The target was the Sporulation initiation factor Spo0A C-terminal domain-containing protein from Bacillota, modelled with this sequence: MRQMVEKELLLLGAPTGRLGYAQMACAIELILSESQILSTTRVLYPKVAKICGTKPARIERNVREEIRAIWDYGNQARLDTMFYNRDKYPPGNKEFLYTVAKHLEQALSV

The starting binder was an antibody Fv: VH: QITLKESGPTLVKPTQTLTLTCTFSGFSLAFGIISVSWIRQPPGKALEWLALIDASDNEYNNPSLKSRLTVTKDTSKNQVVLTMTNMDPVDTATYYCARASFLGFFRLWGQGTLVTVSS VL: DIQMTQSPSSLSTSVGDRVTITCRASQGIDNMLAWYQQKPGKAPKLLIYEASTLQSGVASRFSGSGSGTDFTFTISSLQPEDVATYFCQQSWDEPTTFGQGTKLEIK

The predicted pose of the binder on its target:
């Protein structure tokens, strides 16, 4: 499961040398593997922080910075397949993470 | 293509324990991305959510039935099993297993199995 | 528990007509609402999720709108194959709950 999430992040052009890469992969894995009732960022970031050995506020910041890097320097064509009417600015963390999770879930439905 | 199929008894006596099995075809539960839910529908009535087991093996049960329900997953057999204790005639319903989206919507359903609880 | 109330409970109309079904949640559920079609003797089929997003493979005559507590499901031009019972479902809070259904028939 983690390998599938990481493969998608690599295809999107996520920089792997940043803390946000592993933290984002962990977050998407949790979204896909746990009940949606627990999927608010109020619950998600504390769980990711516990797994990664850091604070929830650091998760939020590191994920936001990773998303910005993907948005600015990542695979633009692949981003266009997931995000309609793409703006210069990235979506918020929740929207980005859930969009990637929806894409992965739909790919496995077929 | 992914399909689900419910199997188990169609007739159960009051007080007995019902065991239903949901078998997946075309996809492995070992991938760890599939959440499976059990939902029932009494004849002519609304759907009622019973339980869910998520890809991390966390079990969630309808509070109104919590003491009677157990859901387990056997990835080696590609199966999810519902156990419901102390059956009563009011539990007569069609029982469905369904694949749940992480958003909590049910994208793929089994055909359902009618379970009648009668003396 | 969040109660989902559908209106009307039944509806009889003609092929080609516009059909409107409403669903009201007993508390705010943002856009965490789905619509299902169920034909007699069959399992439900997901038509719309997140209030307005059409499920893949579903005909474009089906649509949904709303947020918060009030939601609307629309069939723009009723077809013979649309005879079914339609249910809403909230996925905002556990337990997930369903509306009682709207039985749709053709005159």
């Amino acid at each position: 499961m983690r390998q599938m999430v990481e493969k998608e992040l690599l295809l999107l052009g996520a920089p792997t040398g940043r803390l946000g890469y592993a933290q984002m992969a962990c977050a998407i894995e949790l979204i896909l593997s746990e009940s949606q009732i627990l999927s608010t960022t109020r619950v998600l970031y504390p769980k990711v922080a516990k797994i990664c050995g850091t604070k929830p506020a650091r998760i939020e910041r590191n994920v936001r910075e990773e998303i910005r890097a993907i948005w600015d320097y990542g695979n633009q064509a692949r981003l266009d397949t997931m995000f309609y009417n793409r703006d210069k600015y990235p979506p918020g963390n929740k929207e980005f993470l859930y969009t990637v999770a929806k894409h992965l879930e739909q790919a496995l439905s077929v | 293509q992914i399909t689900l199929k419910e199997s188990g008894p169609t007739l159960v006596k009051p007080t007995q324990t019902l065991t239903l099995t949901c078998t997946f075809s075309g996809f492995s539960l070992a991938f760890g991305i599939i959440s499976v839910s059990w939902i029932r529908q009494p004849p002519g009535k609304a759907l009622e959510w019973l339980a869910l087991i998520d890809a991390s093996d966390n079990e969630y049960n309808n509070p109104s039935l919590k003491s009677r329900l157990t859901v387990t997953k056997d990835t080696s057999k590609n199966q999810v099993v519902l156990t419901m204790t102390n059956m009563d005639p009011v539990d007569t319903a069609t029982y469905y297993c369904a694949r749940a989206s992480f958003l909590g919507f049910f994208r793929l359903w089994g055909q359902g199995t009618l379970v009648t609880v009668s003396s | 528990d969040i109660q989902m109330t559908q209106s009307p409970s039944s509806l009889s109309t003609s092929v080609g007509d516009r059909v409107t079904i409403t669903c009201r949640a007993s508390q705010g559920i943002d856009n965490m609402l789905a619509w299902y079609q169920q034909k007699p003797g069959k399992a439900p089929k997901l038509l719309i999720y997140e209030a307005s997003t059409l499920q893949s493979g579903v005909a474009s005559r089906f649509s949904g709108s709303g947020s918060g507590t009030d939601f609307t499901f629309t069939i723009s031009s009723l077809q013979p194959e649309d005879v079914a019972t339609y249910f809403c479902q909230q996925s905002w809070d556990e337990p997930t709950t369903f509306g009682q259904g709207t039985k749709l028939e053709i005159k």

The site comprised two helical stretches of the target, Ile31 to Ser33 and Tyr98 to Leu108, and the loop from Glu34 to Leu38. Numbering is sequential along each chain, and binder residues are marked VH or VL. All structures, and every judgement of whether a mutation strengthened, weakened or maintained binding, came from computation rather than measurement.

## Design 1: VL E94D

VL E94D, in CDR-L3, came out behind the starting design in the prediction. The glutamate had rested against target Ile37. Aspartate keeps the charge but may be too short to reach that residue, although the variant could not be placed reliably enough to tell.

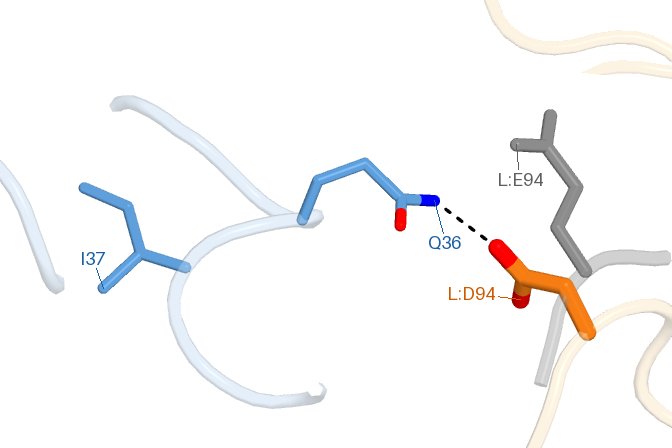
VL E94D near target Gln36 and Ile37, with the old side chain gray, the new one orange and target residues blue. Throughout, dashed lines are the polar contacts of just the one model drawn; the text follows the consensus of the predictions, so the two can differ.

## Design 2: VH F102S

VH F102S, in CDR-H3, was predicted to be harmful. The phenylalanine had bridged both helices, touching target Ile31, Leu32, Tyr98, Ala101, Lys102 and Glu105. No dependable pose emerged with serine, which is probably too small and polar to fill this largely hydrophobic space.

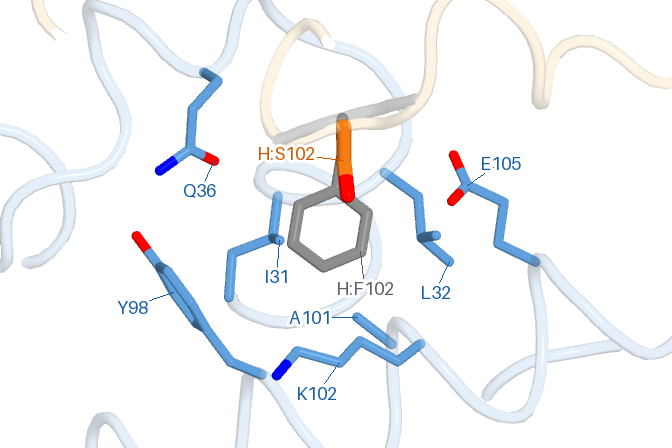
VH F102S, overlaid on the earlier pose, among target Ile31, Leu32, Tyr98, Ala101, Lys102 and Glu105.

## Design 3: VL E50W

The CDR-L2 mutation VL E50W underperformed in silico, leaving the starting design as the incumbent. The glutamate had formed a salt bridge with target Lys102, which tryptophan cannot do. That loss is a plausible cause, though the variant's binding mode was uncertain.

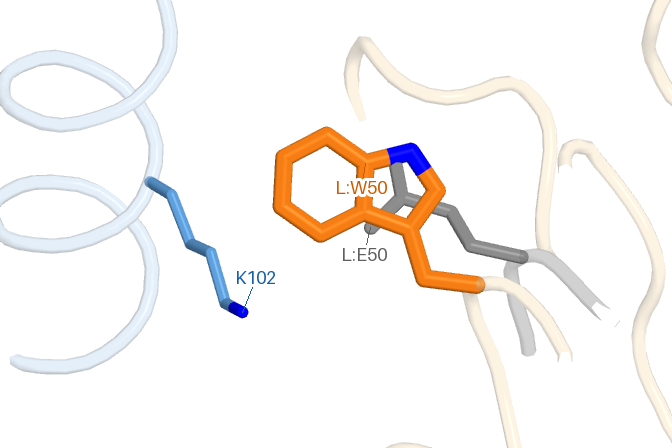
VL E50W beside target Lys102.

## Design 4: VH R107L

VH R107L, in CDR-H3, produced a large predicted gain and became the incumbent. A salt bridge with target Glu105 gave way to packing against the same residue. Elsewhere, VH Phe31 reached target Met4, VH Phe102 met target Gln36, and VL Gln55 hydrogen-bonded to target Gln106. The more compact leucine may have let the surfaces settle together, outweighing the lost charge pair.

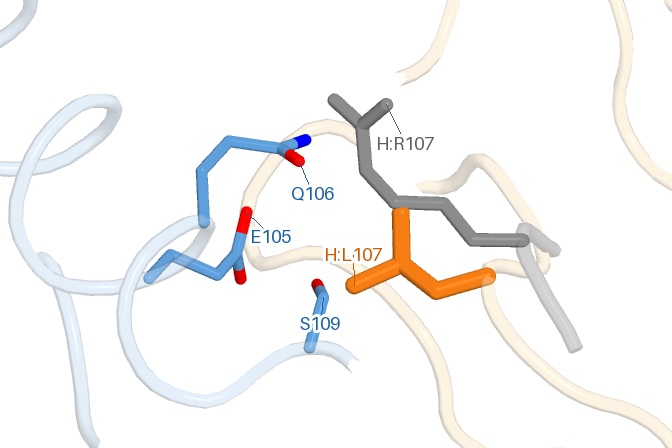
VH R107L with target Glu105, Gln106 and Ser109.

## Design 5: VL E94L

With VL E94L, the Fv was predicted to bind better, and the mutation was kept. In the incumbent the glutamate had lain against target Leu38, whereas leucine contacted target Ile37. A nonpolar side chain presumably suited this hydrophobic part of the loop, even though VH Asp54 lost contact with target Ser33 and VH Ser101 lost a hydrogen bond to target Glu105.

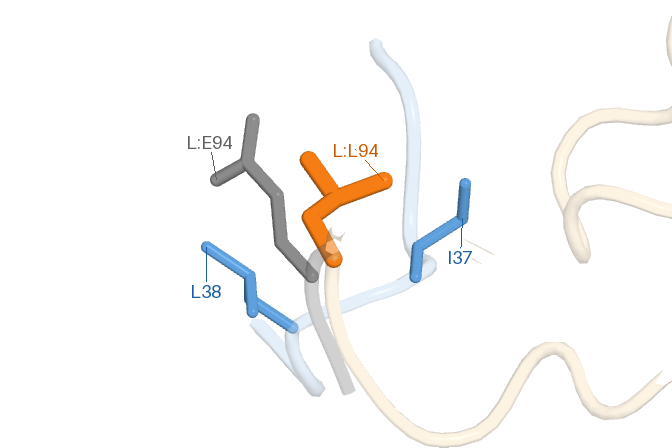
VL E94L next to target Ile37 and Leu38.

## Design 6: VH L107Y

VH L107Y fell far behind the incumbent in the prediction. Leucine had packed against target Glu105, but tyrosine only grazed target Ser109. Although VL Leu94 picked up target Gln36, VH contacts with target Met1, Leu108 and the Ser33 backbone disappeared. Like arginine, tyrosine may be too large here for close seating.

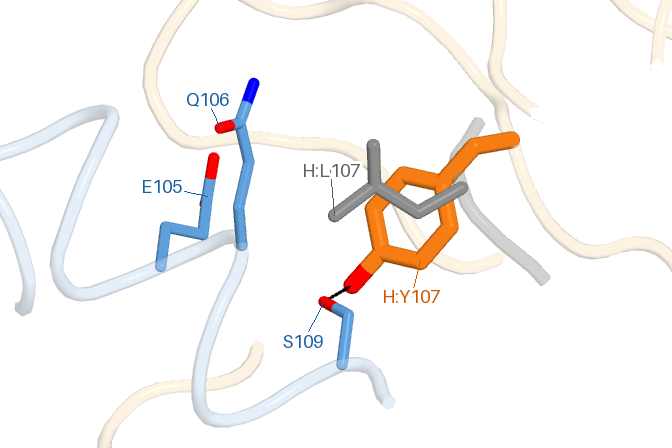
VH L107Y alongside target Glu105, Gln106 and Ser109.

## Design 7: VH S101R

A large predicted loss followed VH S101R, in CDR-H3. Serine had only brushed target Glu105, and arginine formed no salt bridge, merely skimming target Glu105, Gln106 and Val110. The Fv shifted, gaining contacts with target Glu34 and Gln36, while VH Phe31 left target Met1 and replaced VH Ile2 and Phe27 on target Leu108. The long side chain apparently did not fit the earlier pose.

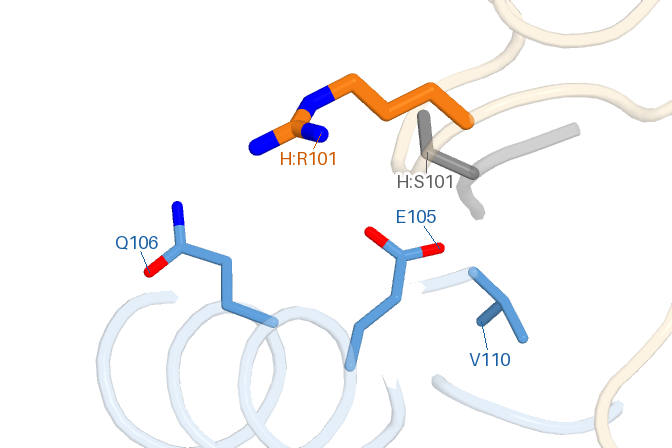
VH S101R near target Glu105, Gln106 and Val110.

## Design 8: VH S35H

VH S35H, in CDR-H1, outperformed the incumbent in silico and was carried forward. Where serine had made no consistent contact, histidine hydrogen-bonded to the backbone of target Leu32 and lay against target Ser33 and Glu34. Its polar ring probably filled a gap at the end of the helix.

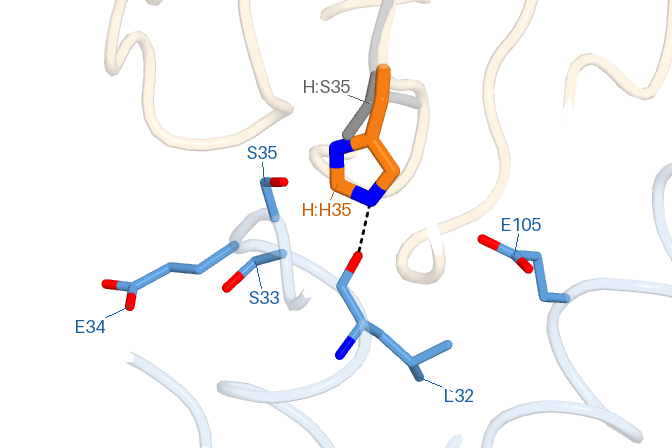
VH S35H facing target Leu32, Ser33, Glu34 and Ser35.

## Design 9: VH D54L

VH D54L, in CDR-H2, was predicted to bind worse. Aspartate had touched target Glu34 and Ser35 and hydrogen-bonded to the latter's backbone, while leucine kept only the first contact. Neighbouring VH Ala55 and Ser56 also lost hydrogen bonds to target Ser33. New contacts elsewhere seemingly could not make up for the disrupted polar network.

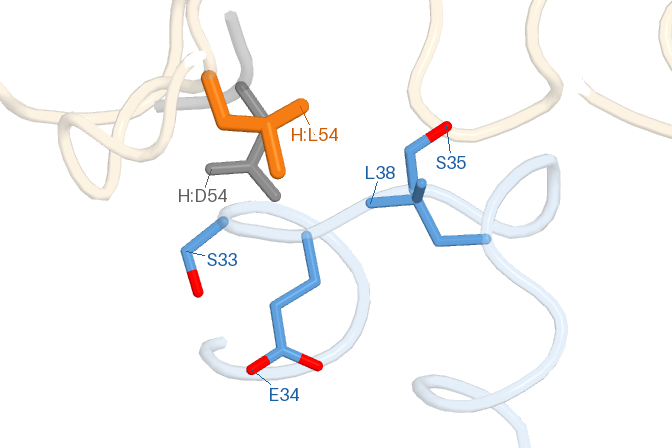
VH D54L with target Ser33, Glu34, Ser35 and Leu38.

## Design 10: VH H35R

VH H35R registered a predicted loss, so histidine stayed. Arginine hydrogen-bonded to target Ser35 and the backbones of target Ile31, Leu32 and Glu34, but lacked the ring's packing against target Ser33 and Glu34. VH Ile33 also parted from target Leu32, and VH Phe102 lost its backbone hydrogen bond with target Gln36. Fit appeared to matter more than additional hydrogen bonds.

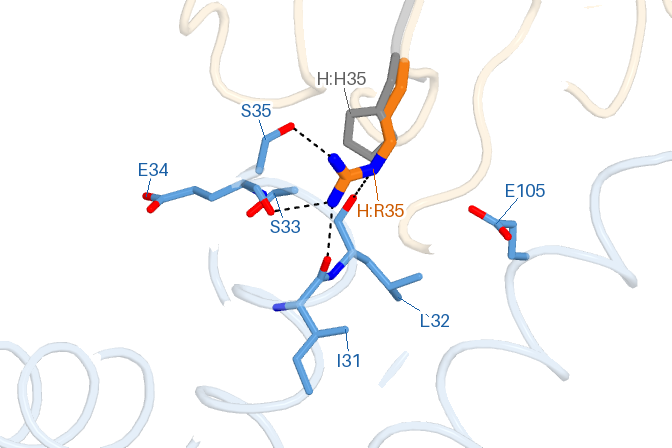
VH H35R beside target Ile31 through Ser35.

## Design 11: VH R99Q

The CDR-H3 mutation VH R99Q was predicted to be harmless, but brought no advantage and was not kept. Arginine had hydrogen-bonded to target Ser109 and the backbone of target Glu105, whereas glutamine made no lasting contact. Those bonds probably contributed little overall.

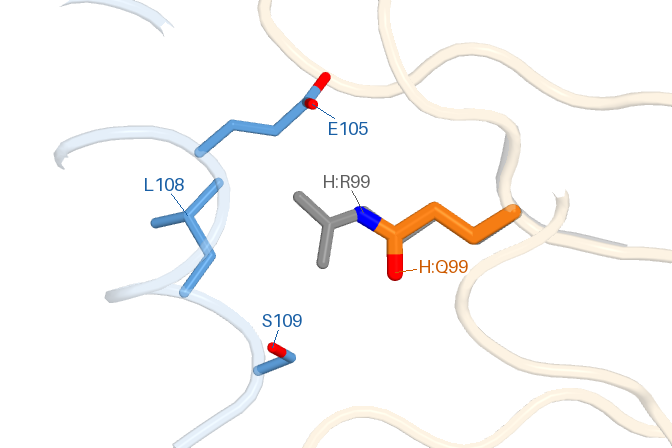
VH R99Q near target Glu105, Leu108 and Ser109.

## Design 12: VH D54Y

In silico, VH D54Y underperformed the incumbent. Tyrosine touched and hydrogen-bonded to target Ser35, but gave up aspartate's backbone bond there and its contact with target Glu34. Despite gains elsewhere, VH Ala55 and Ser56 again lost hydrogen bonds to target Ser33, suggesting that larger residues here unsettle the pairing with CDR-H2.

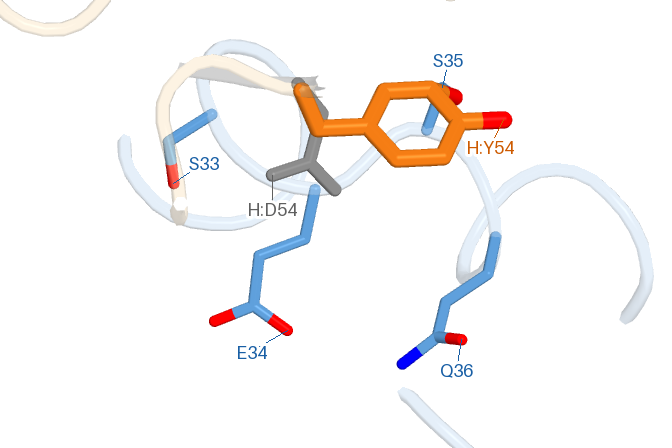
VH D54Y alongside target Ser33 through Gln36.

## Design 13: VH A100N

VH A100N, in CDR-H3, came out about level in the prediction, and the incumbent stood. Alanine and asparagine both made only marginal contact with target Glu105, so the added amide apparently found no useful partner.

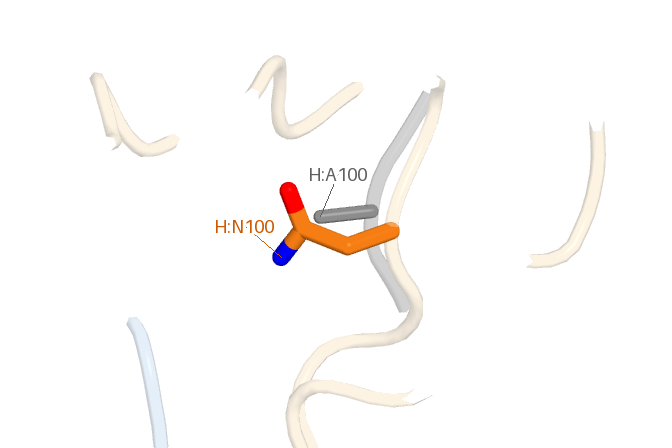
VH A100N, with no target residue close enough to be drawn.

## Design 14: VH F102Y

VH F102Y was predicted to bind far worse. Tyrosine kept the phenylalanine's contacts and added hydrogen bonds to the backbones of target Tyr98 and Lys102. However, the bonds from VH Arg99 to target Ser109 and from VL Gln55 to target Gln106 were lost. These changes hardly explain so large a drop, which may reflect the cost of burying a hydroxyl in a snug, nonpolar pocket.

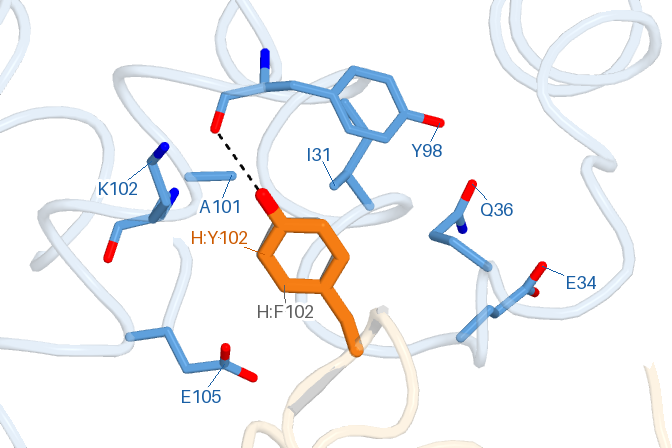
VH F102Y among target Ile31, Gln36, Tyr98, Ala101, Lys102 and Glu105.

## Design 15: VL Q55N

VL Q55N, in CDR-L2, left predicted binding essentially unchanged and was not adopted. The shorter amide lost glutamine's hydrogen bond to target Gln106 and scarcely reached that residue, while VH Arg99 lost its bond to target Ser109. Both interactions therefore looked dispensable.

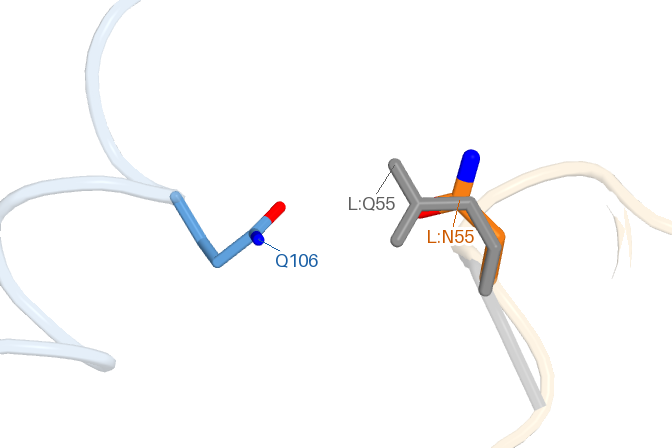
VL Q55N next to target Gln106.

## Design 16: VH G104W

The prediction put VH G104W, in CDR-H3, behind the incumbent. Glycine had made glancing contact with target Ile37, whereas tryptophan packed against target Ser35 and Ile37 and hydrogen-bonded to the former. The contacts do not account for the loss, but the CDR may need glycine's small size or backbone freedom.

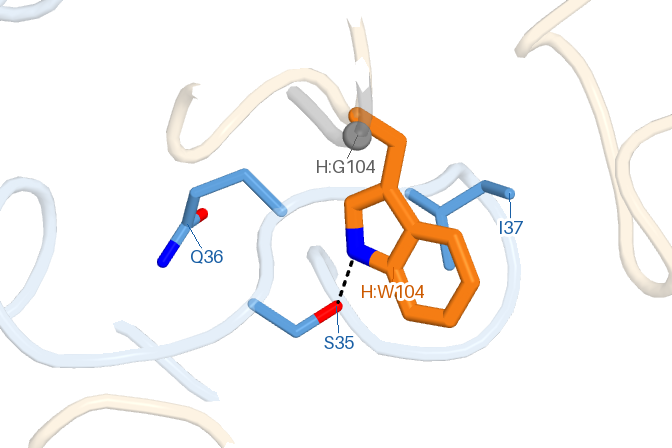
VH G104W with target Ser35, Gln36 and Ile37.

## Design 17: VL L94W

VL L94W came out ahead in the prediction and became the incumbent. Tryptophan retained leucine's contact with target Ile37 and extended to target Ser35. VH Ile33 also gained target Met1, while VH Arg99 lost its bond to target Ser109. The broad ring probably covered the loop better than leucine or either acidic residue.

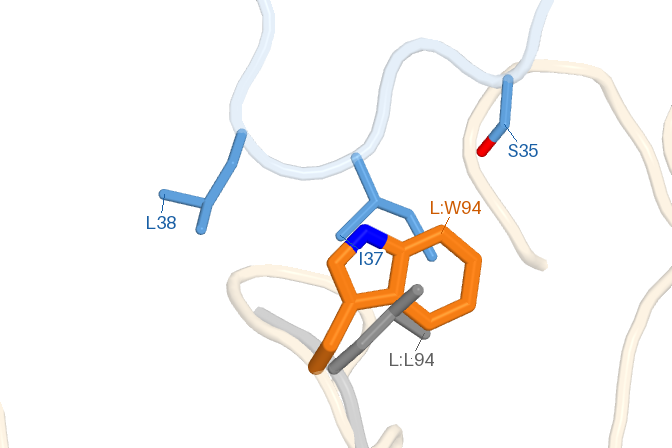
VL L94W beside target Ser35, Ile37 and Leu38.

## The final design and the target's preferences

Design 17 was the best overall, combining VH S35H, VH R107L and VL E94W relative to the start. It had a confidently modelled interface and was predicted to bind far better than the starting Fv.

Final sequence: VH: QITLKESGPTLVKPTQTLTLTCTFSGFSLAFGIIHVSWIRQPPGKALEWLALIDASDNEYNNPSLKSRLTVTKDTSKNQVVLTMTNMDPVDTATYYCARASFLGFFLLWGQGTLVTVSS VL: DIQMTQSPSSLSTSVGDRVTITCRASQGIDNMLAWYQQKPGKAPKLLIYEASTLQSGVASRFSGSGSGTDFTFTISSLQPEDVATYFCQQSWDWPTTFGQGTKLEIK

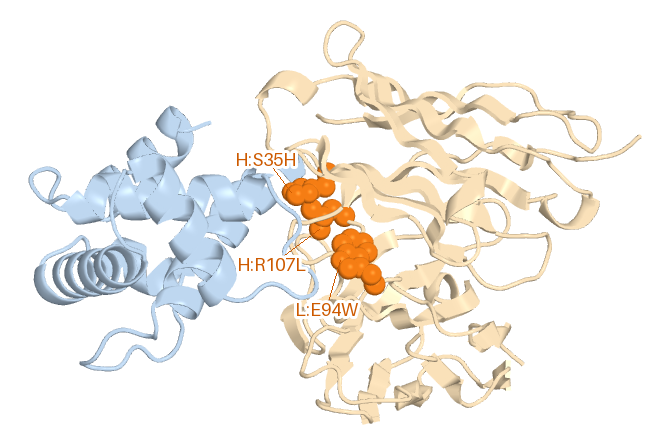
The whole final complex, with the target pale blue, the binder pale orange and side chains that differ from the start as orange spheres.

The predictions favored phenylalanine at VH 102 as the anchor between the target's helices, a compact leucine at VH 107 against target Glu105, and a large hydrophobic residue at VL 94 over target Ile37, with tryptophan the best tested. Among polar contacts, they favored histidine at VH 35 by the backbone of target Leu32, aspartate at VH 54 supporting the hydrogen bonds along target Ser33 to Ser35, and glutamate at VL 50 opposite target Lys102. VH 99, VH 100 and VL 55 each tolerated the one replacement tried.

The predictions disfavored shrinking the anchor or adding a hydroxyl to it, placing an acid at VL 94, and introducing bulky residues at VH 54, 101, 104 or 107 or at VL 50. Extra hydrogen bonds did not rescue arginine at VH 35 or tyrosine at VH 102, which suggests that this site, as modelled, rewarded close fit more than added polar contacts.